The target was a 3-hydroxymyristoyl/3-hydroxydecanoyl-(acyl carrier protein) dehydratase from Bacteroidota.

Target sequence: MTPPITHLPSVMSLIPQRPPMVMVDALLSYTATTGAAGLTIAADNLFVQNGQLQEAGVVEHIAQSIALYKGYYYYLQHQPAPMGYIGSIKRMSIYALPEVGATLITELSIIQEFMGVTLVKVRTTLGEELIAEGEMKTVIAESIDK

Starting minibinder: RLEDYLRFRDIYQRAFDEIRADSEARGRPFEIDGELVIVAEYRRDGSPARIEVKLRPRPRRRR

The predicted pose of the binder on its target:
Amino acid sequence: MTPPITHLPSVMSLIPQRPPMVMVDALLSYTATTGAAGLTIAADNLFVQNGQLQEAGVVEHIAQSIALYKGYYYYLQHQPAPMGYIGSIKRMSIYALPEVGATLITELSIIQEFMGVTLVKVRTTLGEELIAEGEMKTVIAESIDK
Amino acid sequence: RLEDYLRFRDIYQRAFDEIRADSEARGRPFEIDGELVIVAEYRRDGSPARIEVKLRPRPRRRR
């Protein structure tokens, strides 16, 4: 399978999360250094309050977008998706809370990989509207003993 | 199993309530000021085995 991947069982095969915790529903593009993931916000989403996806849901969507990108990397190597990660965010801004029914797109860029740590720049949009942006460092659980 | 997912959500939301309150008091968009560390490990059935979300405030700058 190749991006765009929008069949939910296929997307779920690339990440460890399962309903009701799934916060991505598409892998829209993939290159060695970039990717894009999508989410259409359901009314029963765990992080929705008063018809809006809360900030924790936006961050979890971003984290799962990175996990999906990494899961596809492992898929190309004929390996199962990682079962966990440690993420560190030093800078991230959220400018708006998207409403139920909105389709978010998160674009990510691999800025640096060094000694098992991946630095990723992310940008989440709703159409032309910037919803969130920032950077996240990740370490995959397979290389983590703690 | 539903309780594990609700606990995960609650852990996330508690950490973010503090960030939201600070950002709102300053009249700014929601911004993480410090280091937010997320540890997420899942069982084979997709349920959370280990979830930690902790905000580490930045050390005070000397100026």
């Amino acid at each position: 399978m190749t991006p765009p991947i929008t069949h939910l069982p296929s997307v779920m095969s690339l990440i460890p999360q399962r309903p009701p915790m799934v916060m991505v529903d598409a892998l829209l593009s993939y290159t060695a250094t970039t990717g894009a993931a999508g989410l259409t916000i359901a009314a029963d989403n765990l992080f929705v309050q008063n018809g809006q996806l809360q900030e924790a849901g936006v961050v979890e969507h971003i984290a799962q977008s990175i996990a999906l990108y990494k899961g596809y990397y492992y898929y190309l190597q004929h390996q199962p998706a990682p079962m966990g990660y440690i993420g560190s965010i030093k800078r991230m801004s959220i400018y708006a809370l998207p409403e139920v029914g909105a389709t978010l797109i998160t674009e990510l860029s691999i800025i640096q990989e060094f000694m098992g740590v991946t630095l990723v720049k992310v940008r989440t949009t709703l159409g032309e509207e910037l919803i969130a942006e920032g950077e996240m460092k990740t370490v995959i659980a397979e290389s983590i003993d703690k | 199993r539903l309780e594990d997912y609700l606990r995960f959500r609650d852990i996330y939301q508690r950490a973010f309530d503090e960030i939201r309150a600070d950002s709102e008091a300053r009249g700014r968009p929601f911004e993480i000021d410090g280091e937010l560390v997320i540890v997420a490990e899942y069982r084979r059935d997709g349920s959370p085995a280990r979830i930690e979300v902790k905000l580490r405030p930045r050390p005070r700058r000397r100026r």

All structures and binding outcomes here were computed, not measured in the lab.

The first mutant put phenylalanine in place of the binder's Tyr5, methionine in place of Phe16 and isoleucine in place of Ala40. It was predicted to bind about as well as the starting design and was not kept. On the binder's first helix, Phe5 still lay against target Pro20 and Met21, while Met16 gave up target Val59 and neighbouring Tyr12 picked it up. On the first strand, Ile40 lost the backbone hydrogen bond to target Tyr85, so gains and losses may have cancelled.

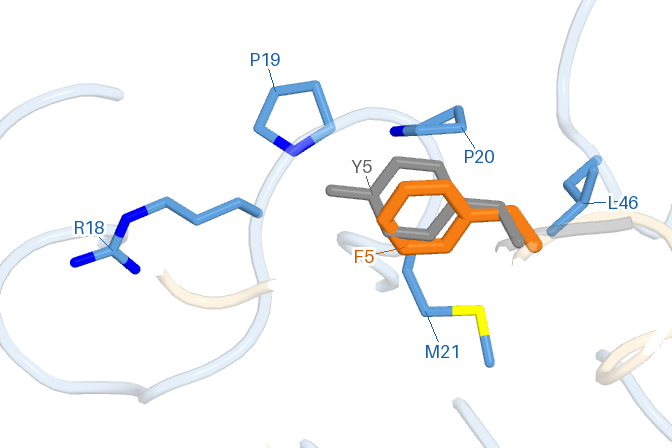
Phenylalanine in place of Tyr5 near target Pro20 and Met21, with the old side chain gray, the new one orange and target residues blue. The close-ups each come from a single predicted structure, whose polar contacts are dashed; the text goes by what most predictions agree on, which may be fewer bonds.

With phenylalanine in place of Tyr5, asparagine in place of Gln13 and arginine in place of Glu31, the predicted interaction was favored, and this became the best design so far. Phe5 kept the same nonpolar target partners, Pro20 and Met21, which have little use for a hydroxyl. Asn13 on the helix and Arg31 in the loop only grazed the target, so the contacts left the gain unexplained.

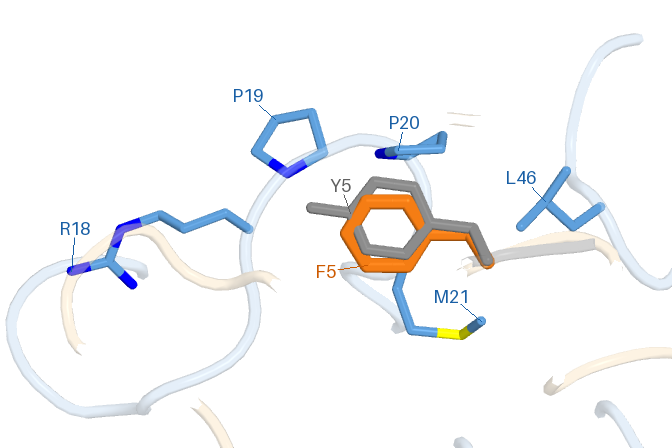
Phenylalanine in place of Tyr5, beside target Pro19, Pro20, Met21 and Leu46.

Relative to that design, alanine in place of Pro29, tyrosine in place of Leu36 and serine in place of Glu41 seemed to disfavor the modelled complex. Ala29 still touched target Tyr95. On the strand, Tyr36 kept its backbone bond to target Ile89 but stopped packing against it, and the short Ser41 lost target Ala141 and Ile144. Thinner packing was a plausible cause.

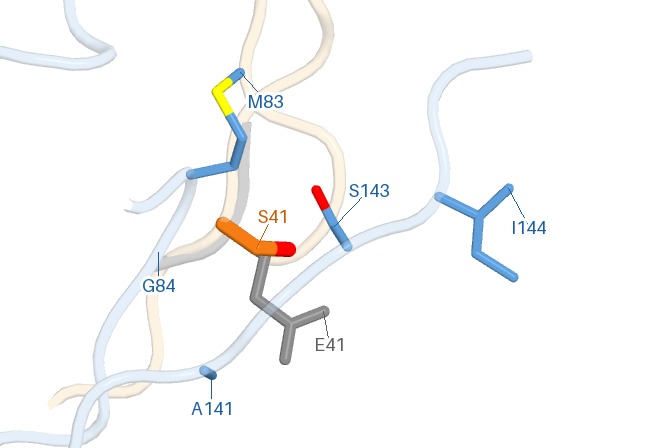
Serine in place of Glu41, near target Met83, Ala141 and Ile144.

Alanine in place of Phe30 and asparagine in place of Arg44 compromised predicted binding. Loop position 44 hardly met the target either way. Ala30 held the backbone bond to target Ile94, but a methyl group could not cover Glu55 and Ile94 as the ring had, making it the likelier culprit.

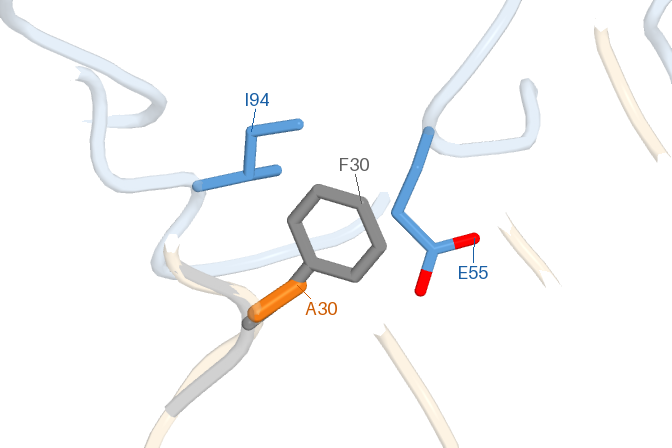
Alanine in place of Phe30, with target Glu55 and Ile94.

The mutant with leucine in place of Ala40, glutamine in place of Tyr42 and asparagine in place of Arg44 was predicted to bind worse. Leu40 shifted its packing from target Tyr85 to Gln17. Gln42 hydrogen-bonded to the backbone of target Pro16 but lost Gln17 and the backbone pairing with Met83, which may have loosened the strand's end.

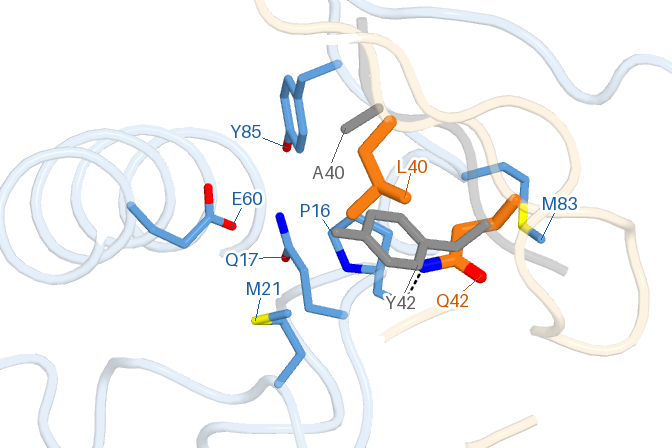
Glutamine in place of Tyr42 and leucine in place of Ala40, near target Pro16, Gln17, Met83 and Tyr85.

With tyrosine in place of Arg20 and leucine in place of Tyr42, the computed interaction was disfavored. Leu42 preserved the tyrosine's main contacts. On the helix, Tyr20 packed against and hydrogen-bonded to target Glu55, but a neutral ring could not reproduce arginine's salt bridge, and that may have been the cost.

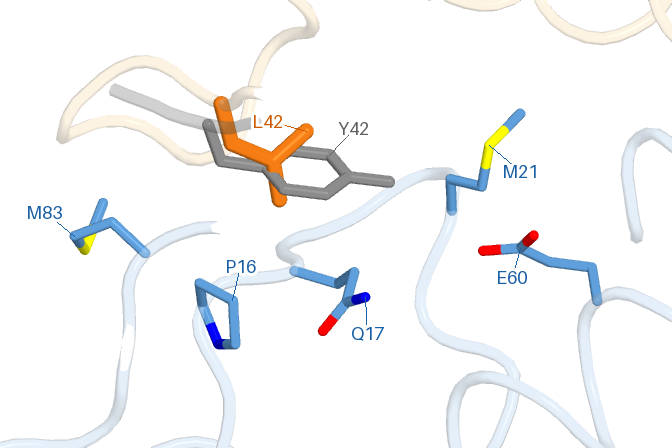
Leucine in place of Tyr42, near target Pro16, Gln17 and Met83.

Arginine in place of Phe5, valine in place of Phe8 and histidine in place of Phe30 seemed to strongly disfavor the modelled complex. Arg5 left target Met21 for Leu46 and the Asp44 backbone, though Val8 still touched Met21. His30 traded packing on target Glu55 and Ile94 for a hydrogen bond to Glu55, and the binder's Arg9 lost target Phe47. The new polar bonds apparently could not repay so much lost hydrophobic contact.

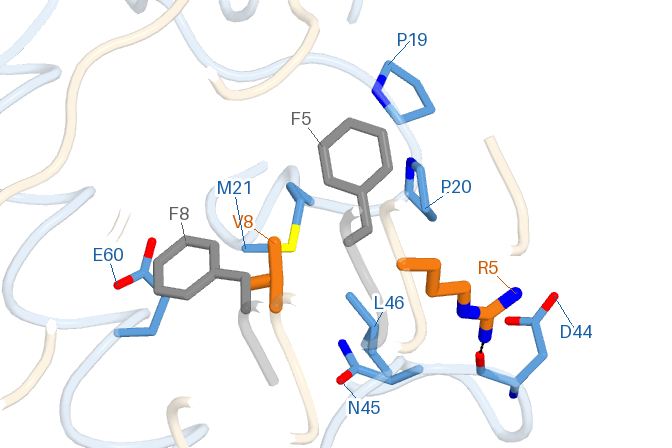
Arginine in place of Phe5 and valine in place of Phe8, near target Pro20, Met21, Asp44 and Leu46.

Leucine in place of Ile32, tyrosine in place of Leu36 and threonine in place of Tyr42 weakened predicted binding. Leu32 packed on target Ile89 and Met92, and this time Tyr36 stayed against Ile89. The smaller Thr42 no longer reached target Gln17, and the binder's Glu35 slipped off target Lys90, either of which could have mattered.

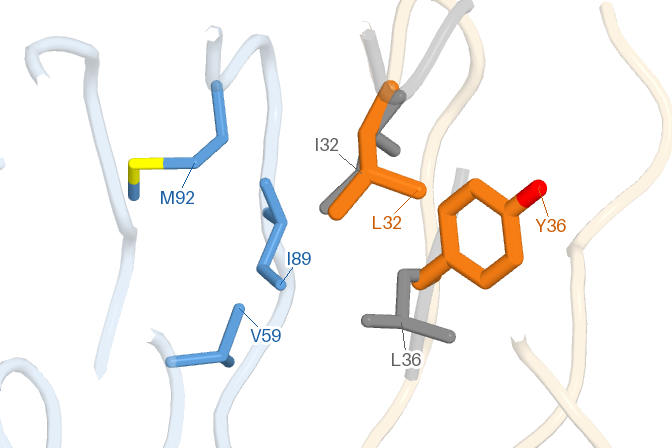
Leucine in place of Ile32 and tyrosine in place of Leu36, with target Val59, Ile89 and Met92.

The mutant with methionine in place of Phe16 and valine in place of Ala40 was predicted to bind better, and it became the best design so far. Met16 again rested on target Glu55 and Ala56 while Tyr12 took over Val59. Unlike the earlier isoleucine, Val40 kept both the packing and the backbone bond with target Tyr85, and the binder's Ile38 joined it against that ring. Valine suits strands and perhaps added just enough bulk, though neither substitution was tested alone.

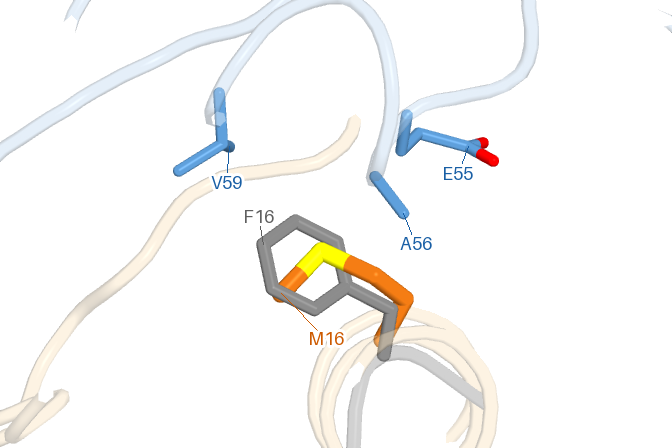
Methionine in place of Phe16, with target Glu55, Ala56 and Val59.

With serine in place of Met16, methionine in place of Ile32 and glutamine in place of Gly34, the predicted interaction was heavily disfavored. Met32 kept the existing contacts and Gln34 only brushed the target. Ser16 lost target Glu55, and Ile38 came off target Tyr85. The small polar serine probably left a gap, and losing glycine may have strained the loop.

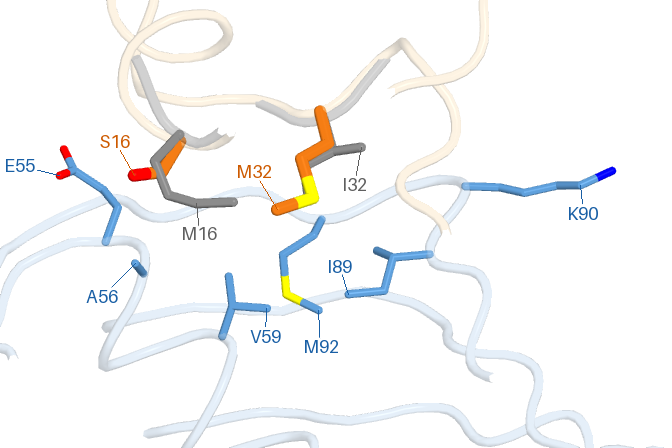
Methionine in place of Ile32 and serine in place of Met16, near target Glu55, Ala56, Ile89 and Met92.

Aspartate in place of Arg14, arginine in place of Glu41 and valine in place of Ile51 seemed to favor the modelled complex, giving a new best design so far. Positions 14 and 51 had no lasting target contact. Glu41 had only skimmed the surface in the preceding design, whereas Arg41 formed a salt bridge with target Asp145, so charge complementarity was the most visible explanation.

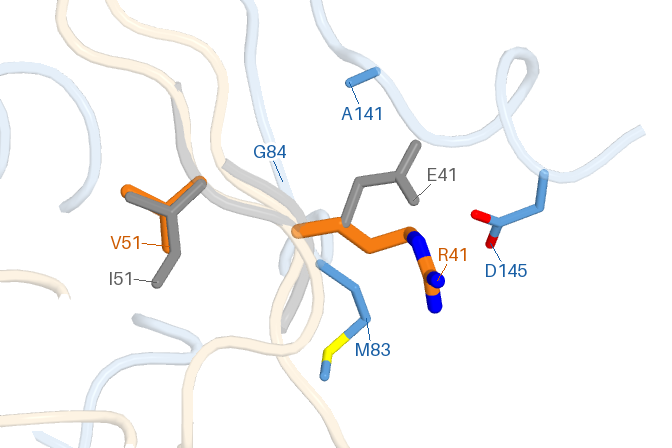
Arginine in place of Glu41 and valine in place of Ile51, shown with target Ala141 and Asp145.

Valine in place of Leu6 and phenylalanine in place of Leu36 compromised computed binding. Val6 lost a marginal touch on target Leu46. Phe36 retained both contacts with target Ile89, but its strand neighbours Glu35 and Ile38 stopped packing on target Ser88 and Tyr85, respectively. The ring may have nudged the strand.

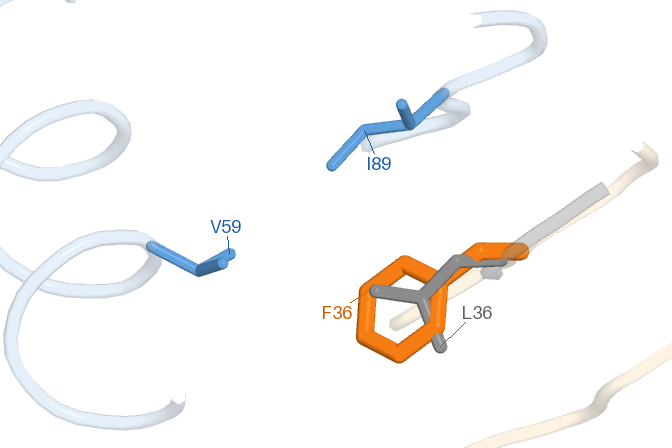
Phenylalanine in place of Leu36, with target Val59 and Ile89.

The mutant with methionine in place of Phe5, glutamate in place of Arg9 and leucine in place of Glu35 was predicted to bind worse. Met5 kept the ring's partners and added target Pro19. However, Glu9 could not donate arginine's hydrogen bond to the target Leu46 backbone, and Leu35 lost both the hydrogen bond to target Ser88 and the packing on Lys90. Those polar links probably mattered.

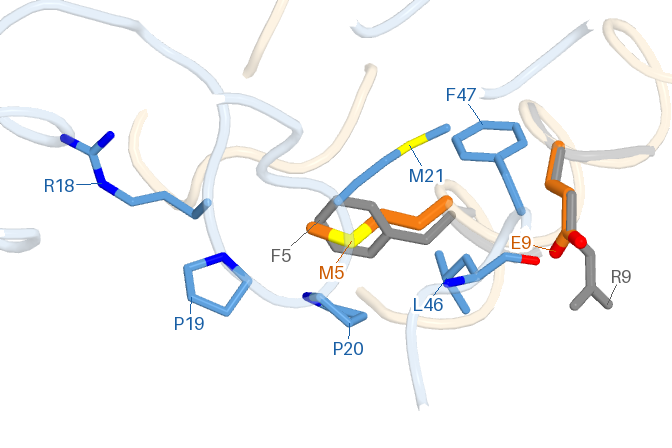
Methionine in place of Phe5 and glutamate in place of Arg9, near target Pro20, Met21, Leu46 and Phe47.

With valine in place of Tyr12, tyrosine in place of Arg20 and isoleucine in place of Val39, the modelled interaction was strongly disfavored. Tyr12 had spanned target Phe47, Ala56, Val59 and Glu60, hydrogen-bonding to the glutamate, while valine reached only Ala56. Tyr20 again forfeited the salt bridge to target Glu55, and Ile39 stayed on target Ile86. The helix seemed to have lost its main anchors.

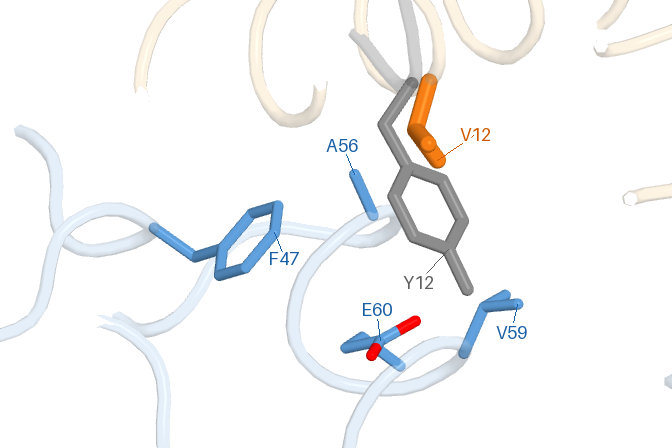
Valine in place of Tyr12, with target Phe47, Ala56, Val59 and Glu60.

Methionine in place of Phe5, serine in place of Arg31 and tyrosine in place of Ile38 seemed to greatly disfavor the predicted complex. Met5 behaved as before, and Ser31 removed a positive charge from beside target Arg91, which looked harmless. Tyr38 moved from target Tyr85 toward Gly87 and Met136, and Val40 lost its Tyr85 packing too, suggesting that the ring disturbed the strand's fit.

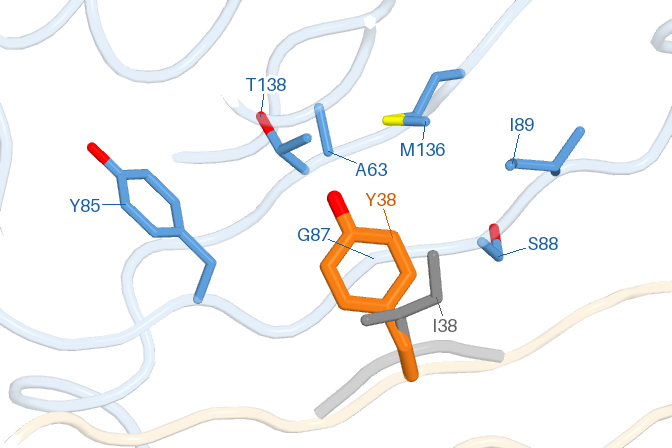
Tyrosine in place of Ile38, near target Tyr85, Gly87 and Met136.

Alanine in place of Phe8, arginine in place of Glu18 and glutamate in place of Arg41 badly compromised predicted binding. The binder's position 18 stayed clear of the target, and Glu41 gave up the salt bridge to target Asp145. Ala8 still touched target Met21, but nearby Arg9 lost its bond to the target Leu46 backbone and Tyr12 lost target Val59. Since the design had done reasonably with Glu41 earlier, removing the Phe8 ring probably contributed.

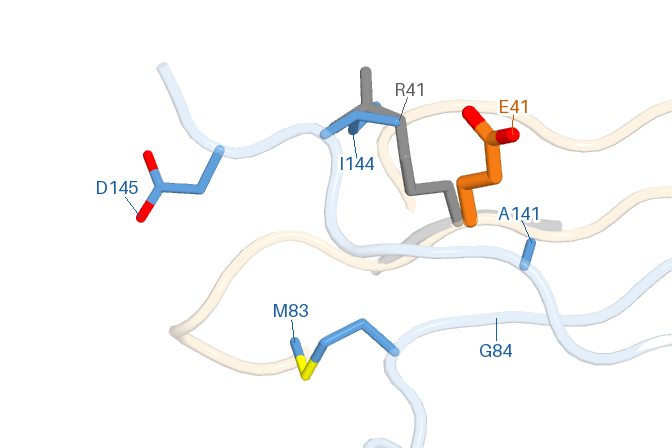
Glutamate in place of Arg41, near target Ala141, Ile144 and Asp145.

The mutant with leucine in place of Phe8, threonine in place of Ile38 and glutamine in place of Arg50 was predicted to bind far worse. Leu8 still met target Met21, though Arg9 again lost its hydrogen bond, and position 50 remained peripheral. Thr38 added a hydrogen bond to the target Gly87 backbone, but both it and Val40 lost their packing on target Tyr85. A polar group seemed a poor exchange for that hydrophobic cover.

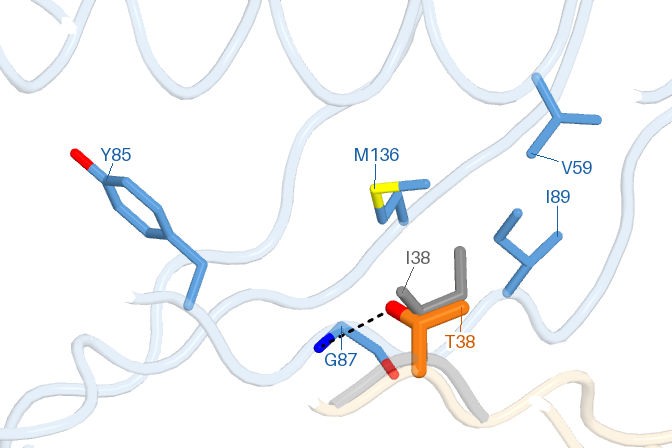
Threonine in place of Ile38, near target Tyr85, Gly87 and Ile89.

The best design overall carried Phe5, Asn13, Asp14, Met16, Arg31, Val40, Arg41 and Val51. It was predicted to bind far better than the start, with a confidently modelled interface.

Final sequence: RLEDFLRFRDIYNDAMDEIRADSEARGRPFRIDGELVIVVRYRRDGSPARVEVKLRPRPRRRR

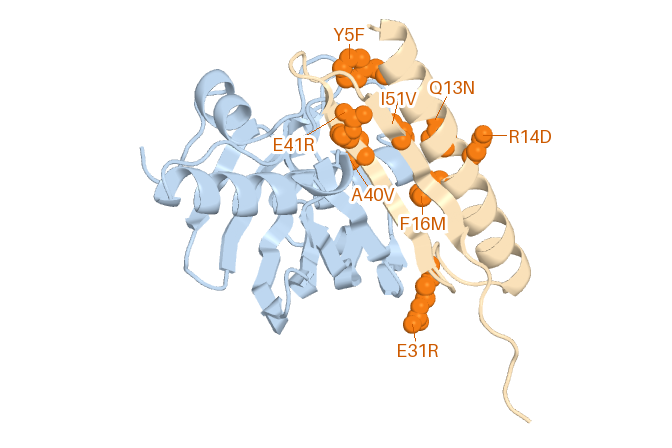
The final complex, with the target pale blue, the binder pale orange and side chains that differ from the start as orange spheres.

Because substitutions always came in groups, the preferences at single positions were inferences. On the binder's helix, the predictions favored phenylalanines at 5 and 8 over the target's Pro20 and Met21 patch, Tyr12 reaching from target Phe47 to Glu60, and a sizeable nonpolar residue such as methionine at 16. They also favored Arg9 at the target Leu46 backbone and Arg20 opposite target Glu55.

Along the loop and strand, they favored unbroken backbone pairing with the target's edge from Met83 to Ile94. The supporting side chains were an aromatic at 30, aliphatic residues at 32 and 36, Glu35 by target Ser88 and Lys90, and the branched Ile38 and Val40 against target Tyr85. Arg41 facing target Asp145 and Tyr42 over target Pro16 and Gln17 completed the strand.

The changes to avoid, by these predictions, were shrinking the aromatics at 8, 12, 30 or 42, putting rings at 36 or 38, going larger than valine at 40, giving up either salt bridge, and trading hydrophobic packing for a stray hydrogen bond.